# Nanobody substitutions against an anti-sigma factor antagonist

The target is an anti-sigma factor antagonist from Actinomycetota.

Target sequence: MRGNPSPLNIVESRERTRTRVQLQGELDIATVPAVAERLHRLRDRHENVVLDLDELDFIDVRGMRLVLAAADDARRDGWSLAVTRGSRAVRLLLEILGIDDHLPHDGRIP

Starting nanobody, numbered sequentially along the chain: QVQLQESGGGLVQAGGSLRLSCAASGITFKDSVLAWYRQTPGKQRERIAIILSDVKPLYVDSVKGRFTISRDDAKNTMYLQMNSLIPEDTAVYYCNLVTFADRSYTQFWGRGTQVTVSS

The two are predicted to dock like this:
Amino acid sequence: MRGNPSPLNIVESRERTRTRVQLQGELDIATVPAVAERLHRLRDRHENVVLDLDELDFIDVRGMRLVLAAADDARRDGWSLAVTRGSRAVRLLLEILGIDDHLPHDGRIP
Amino acid sequence: QVQLQESGGGLVQAGGSLRLSCAASGITFKDSVLAWYRQTPGKQRERIAIILSDVKPLYVDSVKGRFTISRDDAKNTMYLQMNSLIPEDTAVYYCNLVTFADRSYTQFWGRGTQVTVSS
């Protein structure tokens, strides 16, 4: 797919012990680089991050690859990252791929 | 039209090795998710290994350390190296491909190849 990205809005908010990064719109080849850059900066600043996938309208395999890679990186390097169970689109892809158990799911912040 | 064709199955003694191949036509592996499943009579098909492009492959515990999934996108072929085989590995092995079109997910399956491990 070439150059006209679908809209993606990255909403960063501060919670009591974590920074929530909410993705709204479509996570695909066109929008993955912006999310990767944001997560990289938060990791470098040692932020405790919740990656909130609850408002994604669509995610493709490249978007899921980004999420899995971030989770694996956090596990290896001790970076605190949690991932919500996600929108219906996210949960459908996780079911098709059978990989839900490989994500560090969110312990909800009160 | 998409076709997936498994090969490399057969009869092998316990402790032996086999290498399965899955060749695709009518579709390229680029940006697709590839997996191997297996099924024994009377049981549901089980995904045993999955590989997304540049992400480390994932395996079920029963095959981890013994089986290795790999892909060669230039040859449009996926492989499963199976070492230290045990009789419990006896099954029909299926190639699976998941791809995207028009914001939907499509799965394709091979016809399967029999692996029989004798004691």

All structures and binding outcomes here come from computed models of the complex, not from measurements.

## 1. F100N and Y105W

F100N with Y105W leaves predicted binding about unchanged. In the binder's CDR3, Phe100 lies against target Asp60, Val61 and Leu93, while the smaller, polar Asn keeps only Asp60. Trp105 loses the tyrosine's hydrogen bond to the target's Ile59 backbone and its contact with Leu92, but covers Val61, Leu93 and Ile96. The larger ring may make up for the surface Asn leaves bare. The starting design remains the baseline.

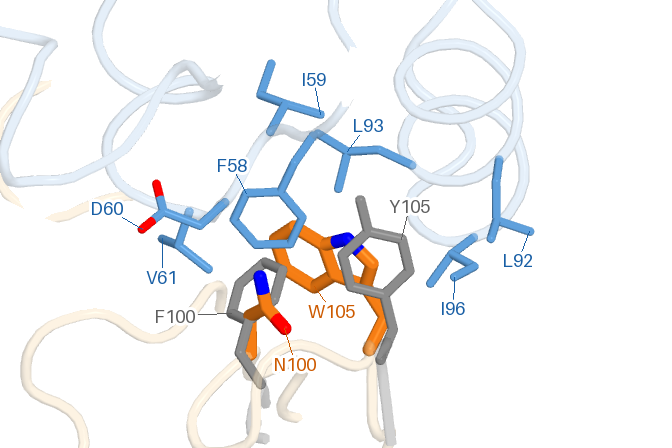
F100N and Y105W near target Asp60, Val61, Leu93 and Ile96, with old side chains in gray, new ones in orange and target residues in blue. Only one of the repeated predictions is pictured each time, with dashes for its possible hydrogen bonds; the discussion ignores those that don't recur across predictions.

## 2. L52Y and R103Y

With L52Y and R103Y, the modelled association is disfavored relative to the baseline. Binder Leu52, in CDR2, normally rests on target Val61 and Leu68. Arg103, in CDR3, forms a salt bridge with target Glu26 and leans on Phe58. The variant has no reliable docked structure, so I can only infer crowding at 52, the lost charge at 103, or both. Neither substitution is kept.

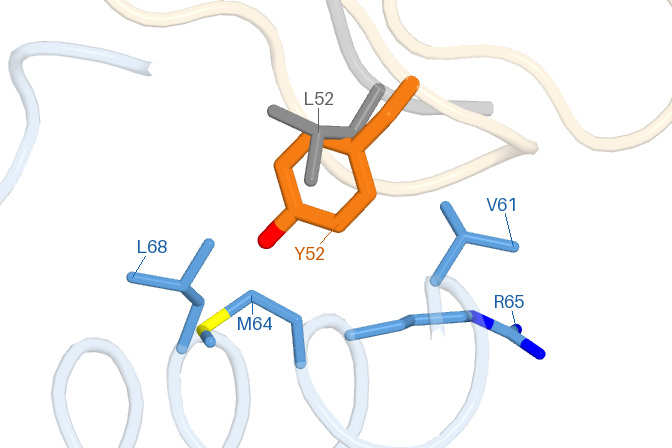
L52Y beside target Val61, Met64, Arg65 and Leu68.

## 3. L58T and R103Y

Here's my read on the prediction for L58T plus R103Y: probably a loss in affinity. CDR2's Leu58 contacts target Ile99 and His102, and Thr offers a shorter, more polar side chain. Tyr103 again cannot form the salt bridge to target Glu26. The binder's placement is uncertain, and although R103Y recurs, it is never tested alone. The baseline stands.

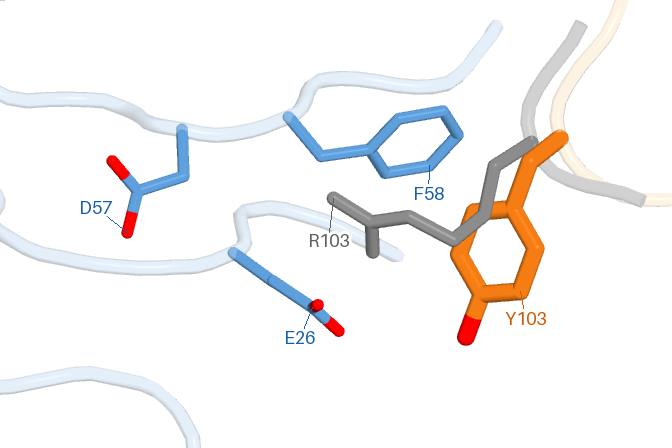
R103Y near target Glu26, Asp57 and Phe58.

## 4. D54P and F100L

The computed interaction is essentially unaffected by D54P and F100L. CDR2's Asp54 has a salt bridge to target Arg65, which Pro only grazes. Binder Val55 also loses Arg65, but the backbone of Ser53 gains a hydrogen bond to it. Leu100 trades target Asp60, Val61 and Leu93 for Phe58. Both the salt bridge and the ring seem replaceable in this combination, but with no gain, the baseline stays.

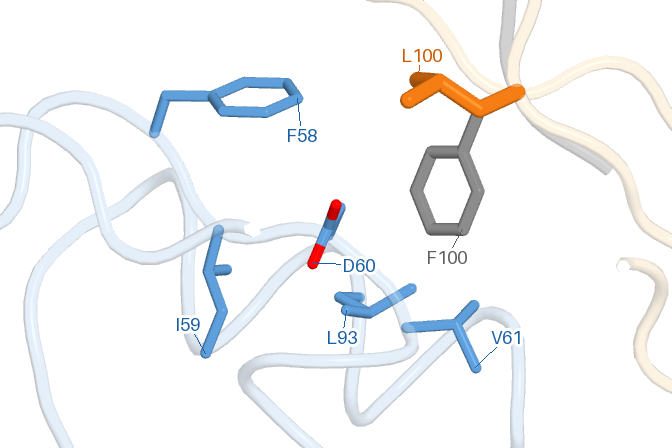
F100L among target Phe58, Asp60, Val61 and Leu93.

## 5. L52D and Y105I

L52D with Y105I is predicted to weaken binding. Asp puts a charge where the binder meets the target's nonpolar Val61 and Leu68, and burying a carboxylate is usually costly. Ile105 cannot supply the tyrosine's hydrogen bond to the target's Ile59 backbone. No dependable binding mode emerges to test either explanation, and both substitutions are dropped.

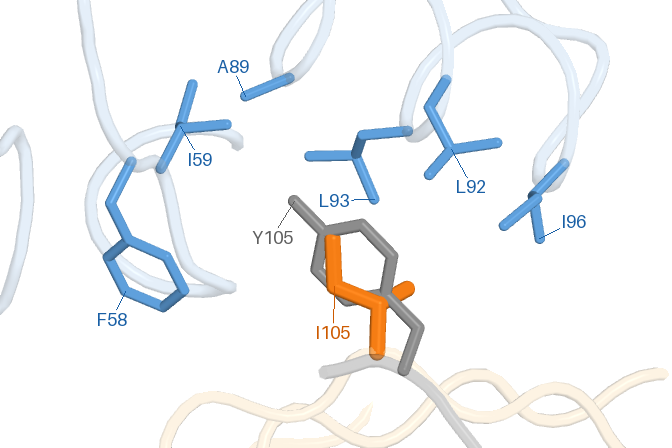
Y105I near target Ile59, Leu92, Leu93 and Ile96.

## 6. Y105N and Q107M

For the binder carrying Y105N and Q107M, the predicted association is favored over the baseline. The local contacts don't explain it. Asn105 gives up the backbone hydrogen bond and most of the tyrosine's packing, only brushing target Leu93. Where CDR3's Gln107 rested on target Ile96, Met just skims Ile96 and Leu97, and binder Val98 loses Ile96 too.

The gains lie elsewhere: binder Ser53 hydrogen-bonds to target Arg65, Val55 reaches Leu68, and Phe100 reaches Met64. Perhaps the nanobody settles more closely onto that helix. This variant becomes the baseline.

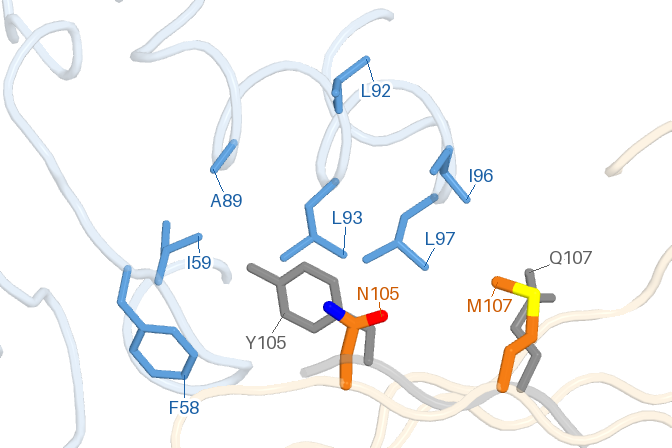
Y105N and Q107M near target Leu92, Leu93, Ile96 and Leu97.

## 7. L52W and F100L

My read on L52W plus F100L is a large loss in predicted affinity. Binder Leu52 now sits against target Val61, Met64 and Arg65, while Phe100 covers Asp60, Val61 and Met64. The variant cannot be placed with confidence. F100L was tolerated in variant 4, so I suspect the bulky Trp, though the background and accompanying substitution differ. Neither is kept.

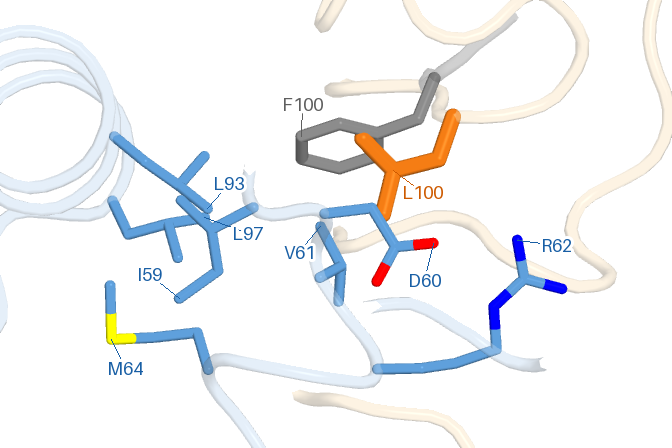
F100L near target Asp60, Val61, Arg62 and Met64.

## 8. D54E and K56R

The modelled interaction benefits from the CDR2 substitutions D54E and K56R. Both preserve charge, and the contacts give no clear reason for the gain. Glu54 only grazes target Arg65, where Asp had a salt bridge, and Arg56 is in marginal contact with target Asp72, as Lys was. Arginine's broad charged group could suit that carboxylate, but this model doesn't establish it. Both join the baseline.

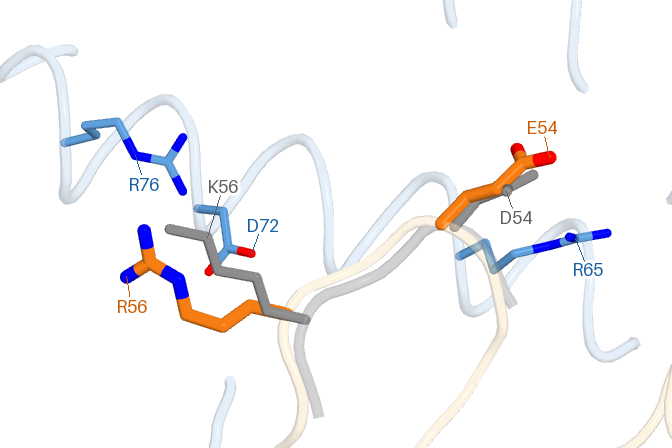
D54E and K56R near target Arg65, Asp72 and Arg76.

## 9. Y59F and F100H

Y59F with F100H sharply weakens predicted binding. CDR2's Tyr59 only skims target His102, and Phe makes no lasting contact. His100 keeps target Asp60 and hydrogen-bonds to Arg62, but leaves Val61 and Met64. The whole binder shifts, with framework Arg47 trading its hydrogen bond to the target's Ile96 backbone for one to Gly98. The new polar contacts apparently don't repay the lost hydrophobic cover, and the baseline is retained.

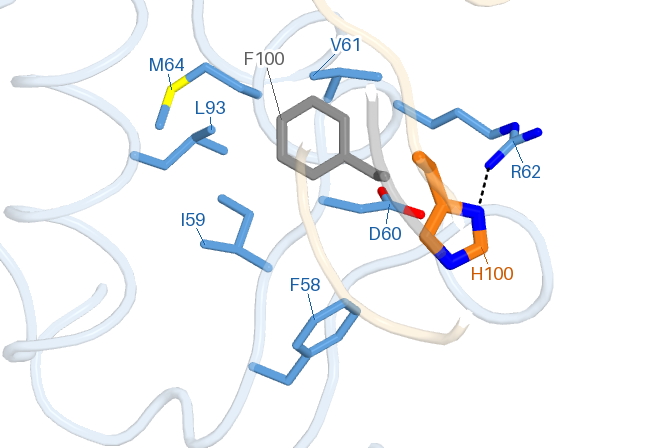
F100H beside target Asp60, Val61, Arg62 and Met64.

## 10. R56K and L58I

With R56K and L58I, the computed association is less favorable than the baseline's. Lys56 loses even the light contact with target Asp72. Leu58 spans target Leu68 and His102, whereas Ile, which branches closer to the backbone, keeps only His102. Binder Ile50 also moves from target Gly98 to Leu97, and Phe100 picks up Phe58. Either substitution could be responsible, and neither carries forward.

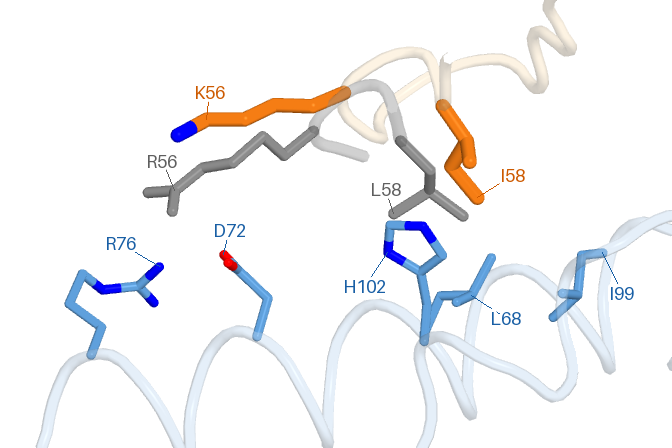
R56K and L58I near target Leu68, Asp72, Ile99 and His102.

## 11. L52V and R103L

For L52V plus R103L, I read the prediction as a steep drop in affinity. Leu52 contacts target Val61, Met64, Arg65 and Leu68, but the shorter Val reaches only Leu68. Leu103 stays against target Phe58 while losing arginine's salt bridge to Glu26 and hydrogen bond to Ser6. The bond from binder Ser53 to target Arg65 also disappears. Thinning the contacts of both loops plausibly explains the size of the loss. The baseline holds.

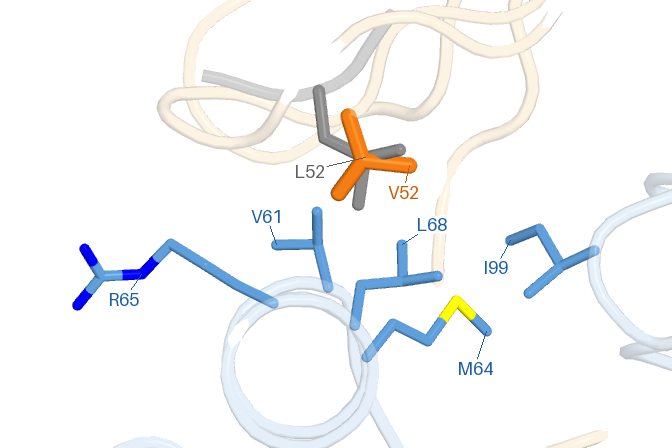
L52V facing target Val61, Met64, Arg65 and Leu68.

## 12. Y59T and R103S

The predicted interaction suffers with Y59T and R103S. Thr59 loses the faint contact with target His102. Ser103 still touches target Phe58 and hydrogen-bonds to Glu26, but a neutral hydroxyl is probably a poor replacement for a salt bridge. CDR2 rearranges too: Leu52 gains target Ile99, while Ser53 loses its bond to Arg65 and Leu58 leaves Leu68. Both substitutions are discarded.

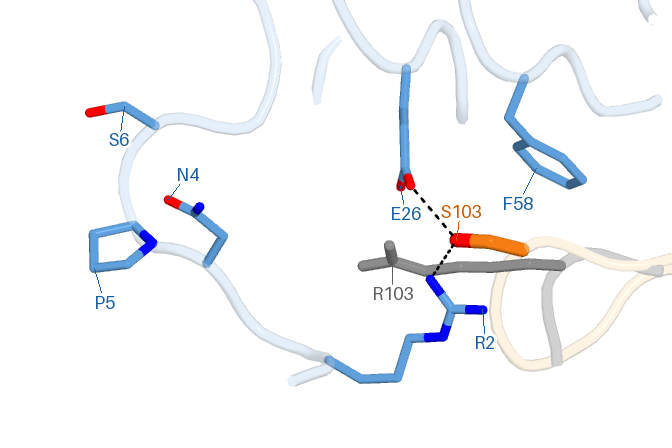
R103S near target Ser6, Glu26 and Phe58.

## 13. L52R and N105S

L52R with N105S greatly weakens modelled binding, and no trustworthy complex results. Binder Asn105 only brushes target Leu93, so Ser has little contact to lose. Arg52 is the likelier problem, since it brings a long, positive side chain into a mostly hydrophobic site beside the target's own Arg65. The baseline is unchanged.

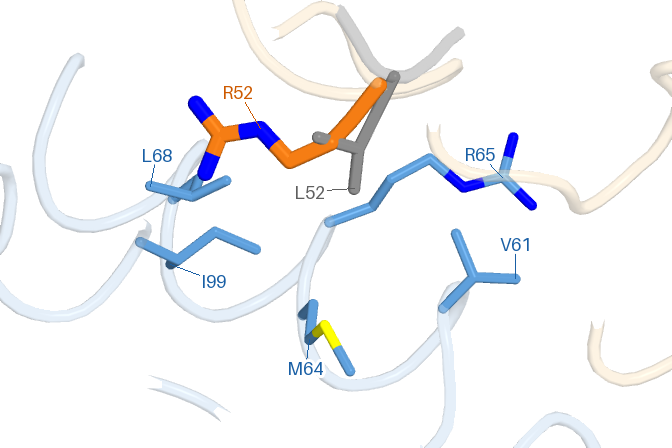
L52R, with the variant laid onto the earlier design's pose, near target Val61, Met64, Arg65 and Leu68.

## 14. D102E and N105Y

For the binder carrying D102E and N105Y, the association is predicted to be favored over the baseline. CDR3 position 102 makes no persistent target contact as either Asp or Glu. The restored Tyr105 sits against target Leu93, which Asn only grazed. That packing may help, though an indirect effect of Glu102 is possible. It also cautions against crediting Asn105 for the gain in variant 6. Both substitutions enter the baseline.

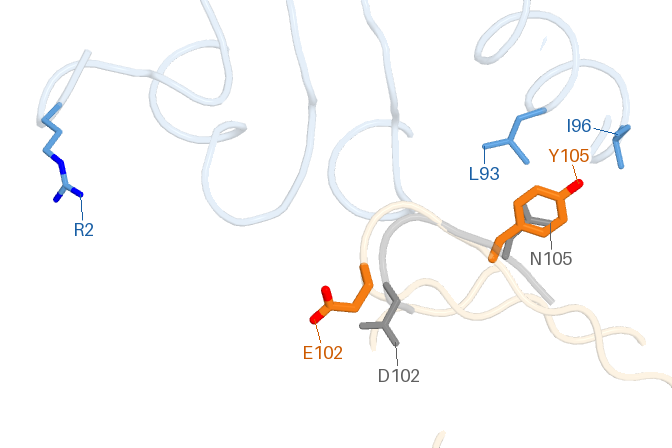
D102E and N105Y with target Arg2, Leu93 and Ile96.

## 15. D31L and F100Y

My read on D31L plus F100Y is a major loss in computed affinity. Leu removes the salt bridge between CDR1's Asp31 and target Arg62, leaving nearby binder Lys30 facing a like charge. Tyr100 adds a hydroxyl to the ring that covers target Asp60, Val61 and Met64. Either could hurt, but the docking is too uncertain to say. Neither is adopted.

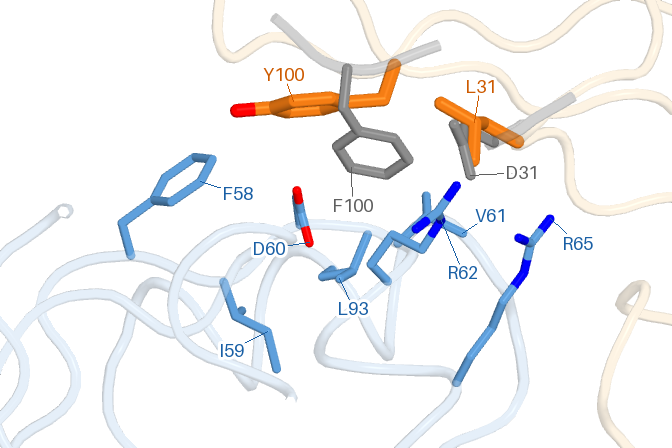
D31L and F100Y near target Asp60, Val61, Arg62 and Arg65.

## 16. V33T and L58I

The modelled interaction suffers with V33T and L58I. CDR1's Thr33 touches target Val61 just as Val did, and Ile58 keeps target Leu68 and His102 while adding Ile99. The contacts therefore don't readily explain the loss. A hydroxyl against a nonpolar surface may cost something, and binder Ile50 again slips from target Gly98 to Leu97. The baseline stays.

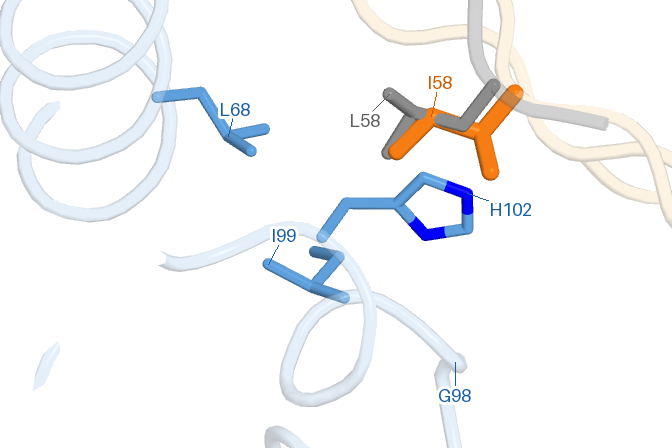
L58I near target Leu68, Gly98, Ile99 and His102.

## 17. R56S and M107Q

R56S with M107Q is predicted to weaken binding substantially. In the current baseline, Arg56 forms a salt bridge with target Asp72, despite the nearby positive Arg75. Ser makes no stable contact there. Gln107 rests on target Ile96 more fully than Met does, yet framework Arg47 loses its Ile96 backbone bond and Leu97 packing, bonding to Gly98 instead. The missing salt bridge and this rearrangement may both contribute. Neither substitution is kept.

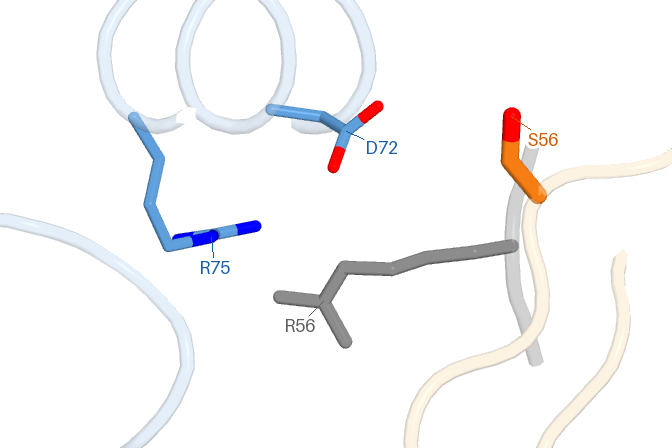
R56S near target Asp72 and Arg75.

## The best design and what the target wants

Variant 14 is the best overall, with a confidently modelled interface and far better predicted binding than the start. Its net substitutions are D54E, K56R, D102E and Q107M.

Final sequence: QVQLQESGGGLVQAGGSLRLSCAASGITFKDSVLAWYRQTPGKQRERIAIILSEVRPLYVDSVKGRFTISRDDAKNTMYLQMNSLIPEDTAVYYCNLVTFAERSYTMFWGRGTQVTVSS

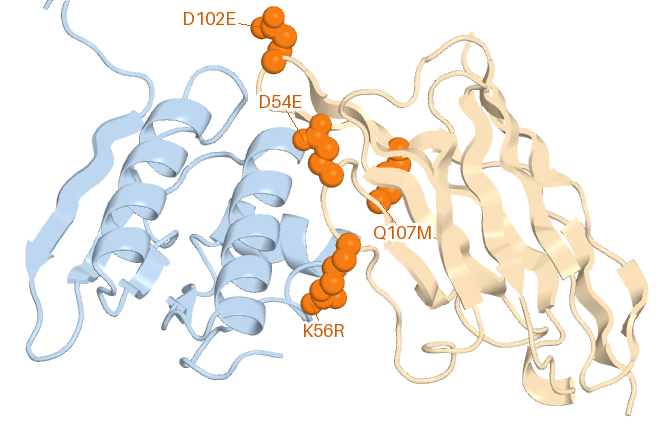
The final complex, with the target in pale blue, the binder in pale orange and side chains that differ from the start as orange spheres.

Every variant changes a pair of residues, so preferences at individual positions are inferences. The predictions favor hydrophobic cover for target Val61, Met64 and Leu68, supplied by binder Val33, Leu52, Val55, Leu58 and Phe100. Leucine looks best at 52 and 58, since every variant replacing either does worse. Position 100 tolerates Asn or Leu in early combinations, but no replacement brings a gain. Nearby, Tyr105 covers target Leu93, Val98 meets Leu97, and framework Arg47 bonds to the backbone of Ile96 and Leu97.

Around this core, the models favor complementary polar groups: binder Asp31 for target Arg62, Arg56 for Asp72, Arg103 for Glu26, and Ser53 as a hydrogen-bond partner for Arg65. A salt bridge from position 54 appears dispensable. Glu54, Glu102 and Met107 arrive in improved variants, but have no clear contact role.

The predictions argue against bulky, shortened or charged side chains at 52, Thr or Ile at 58, and removing the charges at 31, 56 or 103.